Nanobody mutants against a lamin tail domain-containing protein

A surface crowded with acidic side chains poses a chemical problem: covering a carboxylate strips away its water, and a binder has to repay that cost. On this lamin tail domain-containing protein from Halobacteriales, aspartates and glutamates lie along strands and loops among a few arginines and nonpolar residues. All structures and binding effects here come from calculation, not experiment.

Target sequence: MTNDQERVHPTTLVLDEIHENPADRDAHHLNEEFVAFENDGPLPLAIGGWTVADESGAEYRFPKGTSLEAGERLVLRSGSGTDTDSTLYWSASEPVWANPGDTVVVRDAEGRVRIRESYNE

Starting nanobody: QVQLQESGGGLVQSGGSLRLSCAASRNISDFSMLGWYRQAPGNQRELVASINSYGRIKYVDSVKGRFTISRDIAENTVYLQMNSLNPEDTAVYYCKGRIIYIDSTHRYWGKGTQVTVSS

Backbone model:
């Protein structure tokens, strides 16, 4: 029997790393918590307006104009900082990625699920 | 059920060569990425080499020119040819695979194979 849950739509964006941190309970350590993405495809990928969310609904939106060249990697850190071409900052006030486990959901600018990946189950 | 099984590790003298194999329990063309990671004592696991379904190959800088990743679809196996080995290459080497399913992305790890490079 098929489930009515949203399907994952194909994309070359992949979740390369998930780093949750049990000690990261304040703003000074939030940047030790991060997720890393990579464009696995042969062509540049525009991800402006795409969102990254956890199971609880905390949401980060990629800035307009964000793109990844073929093979390029992009790190999203949970804390605060100044964005660069390779590192973006969520500016969360508390940890996003639960240590016992969580699900990372990435949606494109039209709201379609492009990544759904669980860890530490 | 997906399983990855490494083999080919062992003890080798500095300057020598080893070929690691990773056998998959399913068609390796089903993987969006297959690759090799390594972990030395006291260090985090690091990428060594990977190949994706589009044929893109990546290497960590310290192994470029010495290591070659390849795959054999008929044998469902991915290989790591390691030449000009030095003691800093000593580590447990792990095979990793990624499969994108209709509703999720899953990652699979092998159990690892020890590579020890002696002077």

Numbering is sequential along each chain, with no antibody scheme applied. Each mutant is compared with the parent sequence, meaning the best design so far. Changes are always to the nanobody, which starts out touching the target through CDR2 and CDR3.

Mutant 1. With R107K in CDR3, predicted affinity decreases. The arginine hydrogen-bonds to the backbone of target L15, rests against D16 and forms a salt bridge with E117. Lysine keeps the charge, yet no reliable pose emerges, so charge alone seems insufficient in this parent sequence.

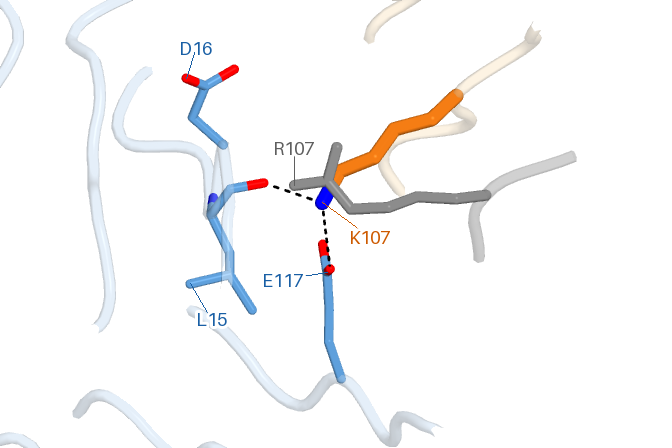
R107K beside target L15, D16 and E117, with the old side chain gray, the new one orange and target residues blue. In every panel, a dashed line is a polar contact in that particular model; some don't hold up in repeat predictions, and the text doesn't count them.

Mutant 2. N52S in CDR2 and D103R in CDR3 together are disfavored by the calculation. N52 touches target D40 and bonds to its backbone, while D103 makes a backbone hydrogen bond with target R116. The mutant has no dependable placement. Serine may fall short, or the new arginine may repel R116.

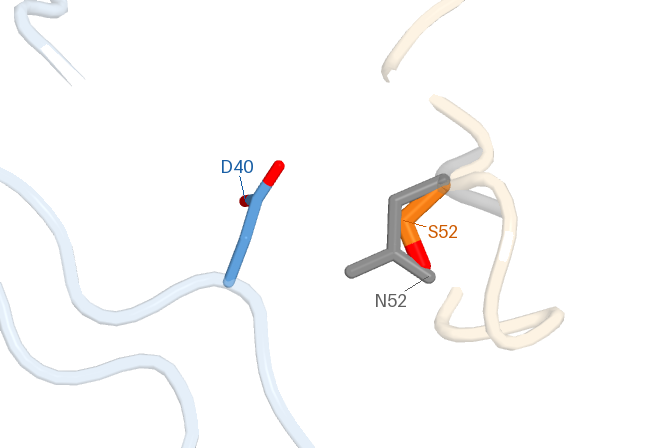
N52S, laid onto the earlier pose, near target D40.

Mutant 3. For I100R with S104T, both in CDR3, the modelled interaction gets stronger. I100 has no stable contact, whereas R100 pairs with target D40, bonds to the T11 and T12 backbone and lies against T12 and V14. Position 104 only grazes the target either way, so arginine is the likelier contributor, though it is not tested alone. Framework Y37 and Q44 gain contacts, while N52 and R56 lose backbone bonds. Both changes are kept.

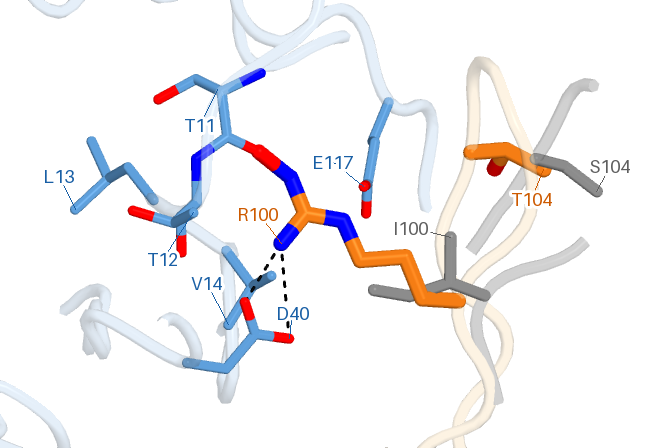
I100R and S104T, with the old binder laid onto the new pose, near target T11, T12, V14, D40 and E117.

Mutant 4. R107E has a strongly negative predicted effect. In the parent sequence, R107 bonds to the backbone of target L15 and D16 and pairs with E117. Glutamate cannot donate those bonds and probably repels the nearby acids; the calculation finds no convincing pose.

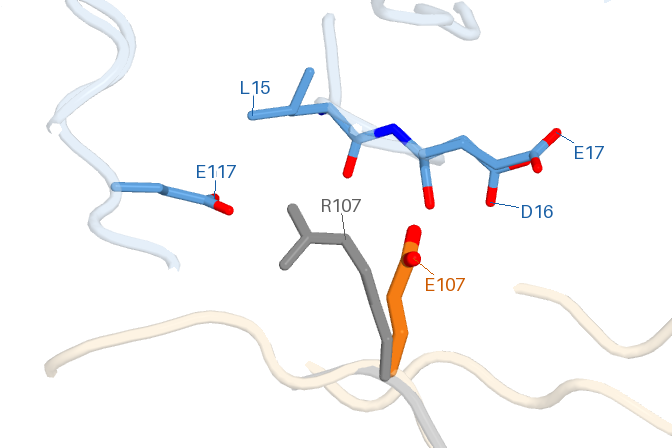
R107E, laid onto the earlier pose, by target L15, D16, E17 and E117.

Mutant 5. R107A is far inferior by the score. Alanine offers nothing to target L15, D16 or E117, and the placement is again uncertain. Since it adds no opposing charge, losing arginine's polar contacts appears costly in itself.

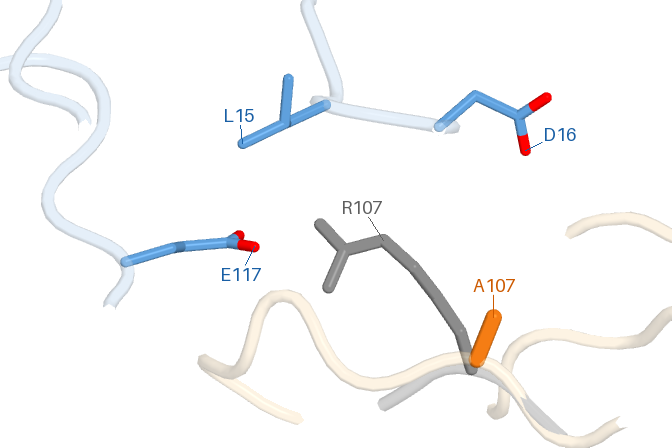
R107A, laid onto the earlier pose, by target L15, D16 and E117.

Mutant 6. Predicted affinity decreases sharply with R107Y, and no trustworthy complex results. Tyrosine supplies bulk and a hydroxyl but cannot form a salt bridge with target E117, suggesting that this position needs a positive charge.

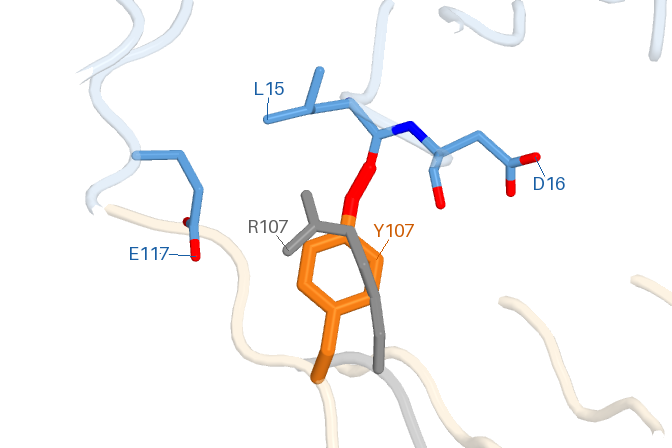
R107Y near target L15, D16 and E117.

Mutant 7. Combining Y54I in CDR2 with R100H makes the modelled interaction much weaker. Y54 lies against target loop residues G41 and P42, and R100 pairs with D40. The mutant cannot be placed reliably. Isoleucine lacks the flat ring, and histidine is shorter and mostly neutral, so either could be responsible.

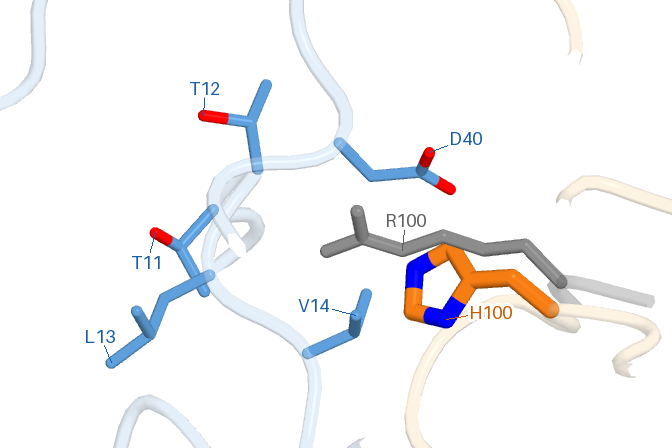
R100H near target T11, T12, V14 and D40.

Mutant 8. The predicted effect of D103G is positive. The aspartate by now only touches target V8; glycine makes a backbone-to-backbone hydrogen bond with target R116, perhaps because it frees the loop to bend. The pose shifts, K58 gains bonds to target E38 and G71, and I102 meets V8, while Y37 and Q44 lose contacts. G103 joins the parent sequence.

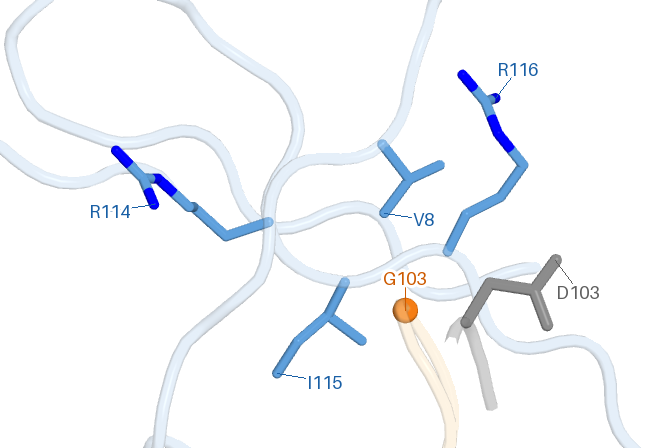
D103G beside target V8, R114, I115 and R116.

Mutant 9. The calculation heavily disfavors Y54R with R100K. In the parent sequence, Y54 covers target G41 and P42, and R100 rests on T12 and V14. No secure pose remains despite the extra positive charge. Shape may matter at one or both positions.

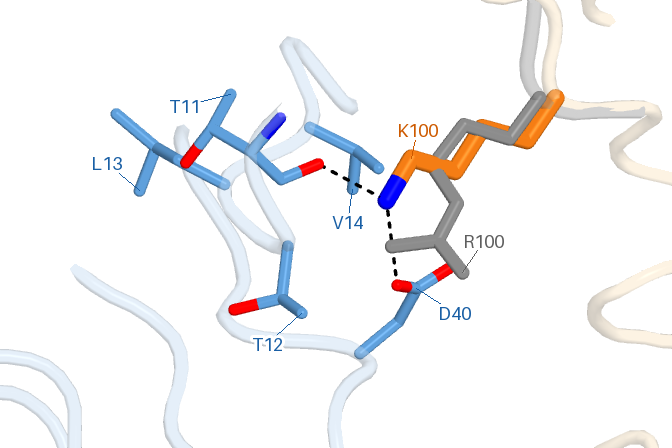
R100K by target T11, T12, V14 and D40.

Mutant 10. I102L with T104R, both in CDR3, is inferior by the score. I102 contacts target V8 and P10, and T104 hydrogen-bonds to E117; neither replacement holds a lasting contact. The pose moves and G103 loses its bond to target R116, although Y37, Q44 and K96 gain bonds. The original side chains may fit this loop better.

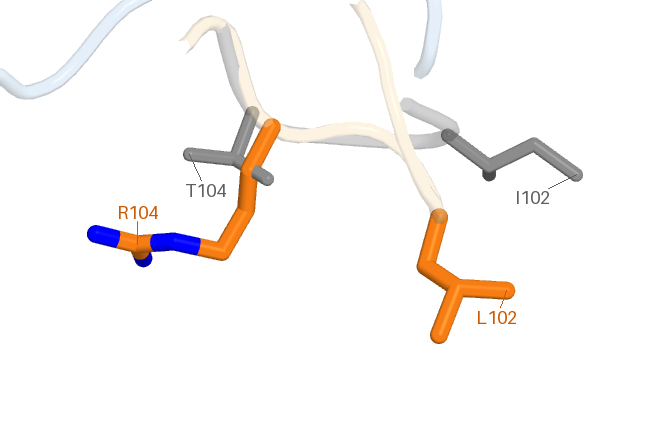
I102L and T104R, with the old binder laid onto the new pose and no target residue close enough to draw.

Mutant 11. With Y54F and the CDR3 change R98Y, predicted affinity decreases greatly and the pose is unresolved. Phenylalanine keeps the ring that meets target G41 and P42. R98, however, lies on target V14 and forms salt bridges with D16, E38 and D40. Losing that network is the more plausible cause, though the changes are not separated.

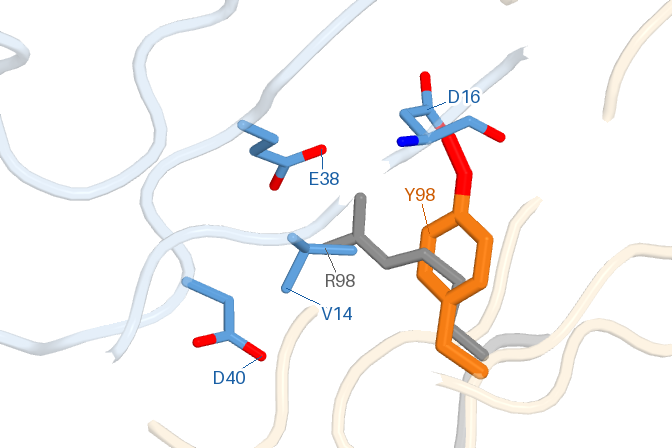
R98Y among target V14, D16, E38 and D40.

Mutant 12. T105Y in CDR3 weakens the modelled interaction. Threonine touches target V14 and makes a backbone hydrogen bond with E117. Tyrosine still contacts both and adds a bond to the L15 backbone, but the binder shifts. Y37 and Q44 gain contacts, while R56 loses its contact with target A70 and K58 its bonds to E38 and G71. The larger ring may buy local contact at the expense of CDR2.

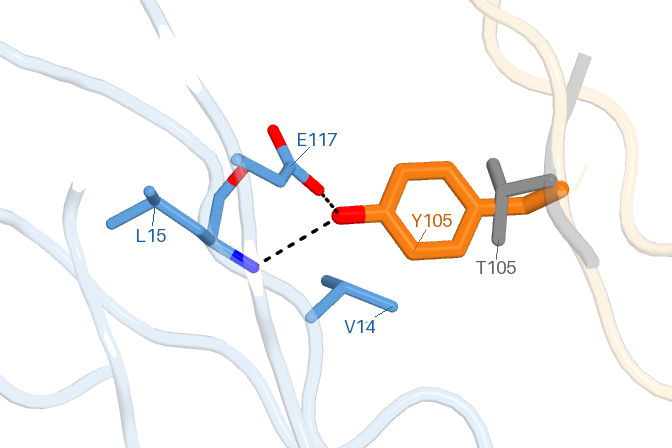
T105Y, with the old binder laid onto the new pose, near target V14, L15 and E117.

Mutant 13. T105S with R107K is favored by the calculation. Serine gives up target V14, keeps the backbone bond with E117 and adds one to the L15 backbone. Lysine preserves arginine's L15 bond and E117 salt bridge, while I102 lets go of target P10. Given mutant 1, the effect of lysine seems to depend on its surroundings. Both changes carry forward.

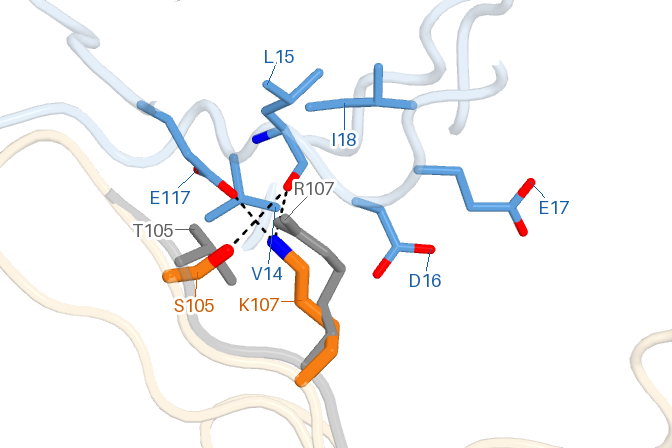
T105S and R107K near target V14, L15, D16 and E117.

Mutant 14. For S32D in CDR1, the predicted effect is severely negative. The binder's serine hydrogen-bonds to target D40. Aspartate would set one carboxylate against another, which probably explains why no credible pose is found.

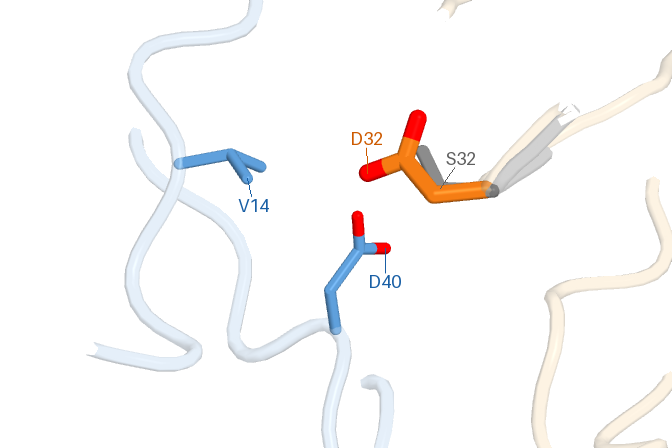
S32D, laid onto the earlier pose, beside target V14 and D40.

Mutant 15. Predicted affinity increases with R56I and K58R in CDR2. Isoleucine stays against target A70 but loses the bond to its backbone. R58 gives up lysine's salt bridge with target E38, bonds to the backbone of both A70 and G71, and lies along G71 and E72. Arginine's several donors may suit this turn. Framework Y37 also gains target D16 and E17, and L47 meets R73. The pair is retained.

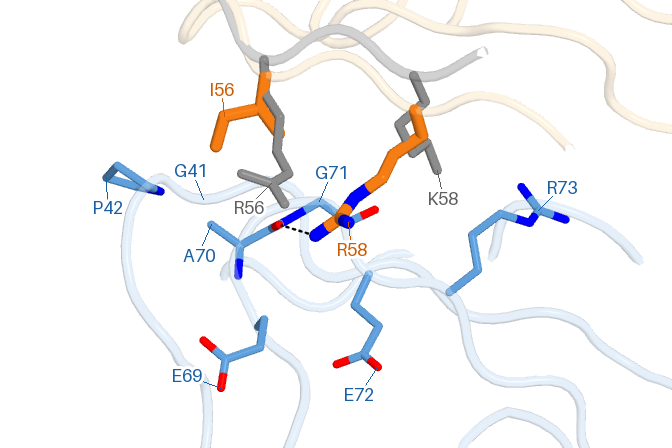
R56I and K58R near target A70, G71, E72 and R73.

Mutant 16. The reversion K107R is inferior by the score. Both side chains contact target L15, D16 and E117 in the same ways, and the only loss is Y37 resting on target E17. This isolates a preference for lysine in the current parent sequence, but the contacts do little to explain it.

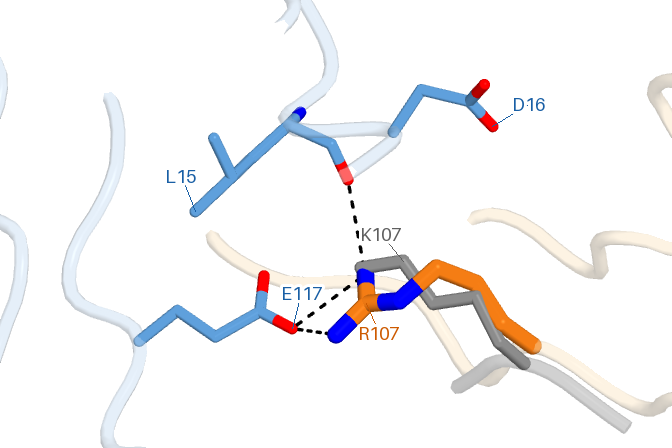
K107R by target L15, D16 and E117.

Mutant 17. With R100I and T104S, the modelled interaction gets weaker. Isoleucine still touches target V14 but cannot pair with D40, and serine stays against E117 without threonine's hydrogen bond. Y37, L47 and R58 also lose contacts, though R58 gains target R73. The result agrees with mutant 3 in supporting R100 and T104 as a pair.

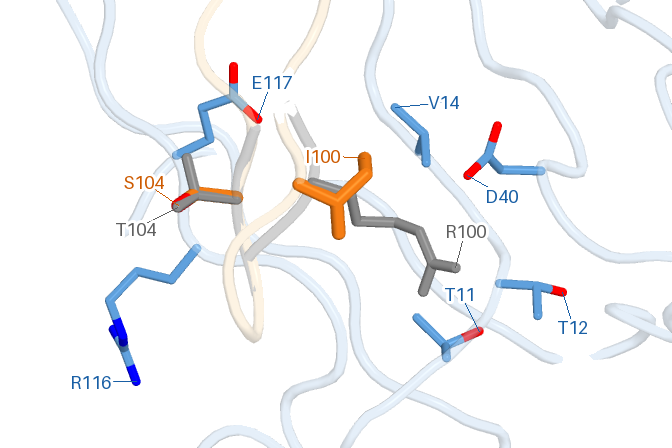
R100I and T104S near target V14, D40, R116 and E117.

The best design is mutant 15, carrying R56I, K58R, I100R, D103G, S104T, T105S and R107K. It is far superior to the start by the score, and its interface is predicted with confidence.

Final nanobody: QVQLQESGGGLVQSGGSLRLSCAASRNISDFSMLGWYRQAPGNQRELVASINSYGIIRYVDSVKGRFTISRDIAENTVYLQMNSLNPEDTAVYYCKGRIRYIGTSHKYWGKGTQVTVSS

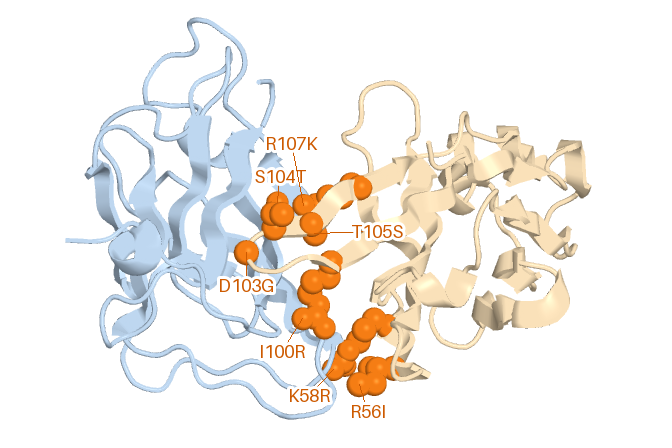
The final complex, with the target pale blue, the binder pale orange and side chains that differ from the start as orange spheres.

The predictions favor positive charges placed where they reach the target's acids and exposed backbone. Binder R98 spans target D16, E38 and D40, supported by K96 at D16 and R100 at D40. Position 107 needs a cation for target L15 and E117, with lysine preferred in the final setting. Small binder residues G103, T104 and S105 hydrogen-bond with target R116, E117 and L15, and binder S32 gives D40 a neutral donor. Around these, binder I102, Y54 and I56 cover target V8, G41 and P42, and A70, while R58 bonds to the backbone of that last turn and Y37 reaches D16 and E17. The calculations argue against an acid at binder position 32 or 107, a neutral residue at 107 and a bulky ring at 105. Mutants that replace R98, Y54 or R100 also fare worse, though each of these is tested only alongside another change.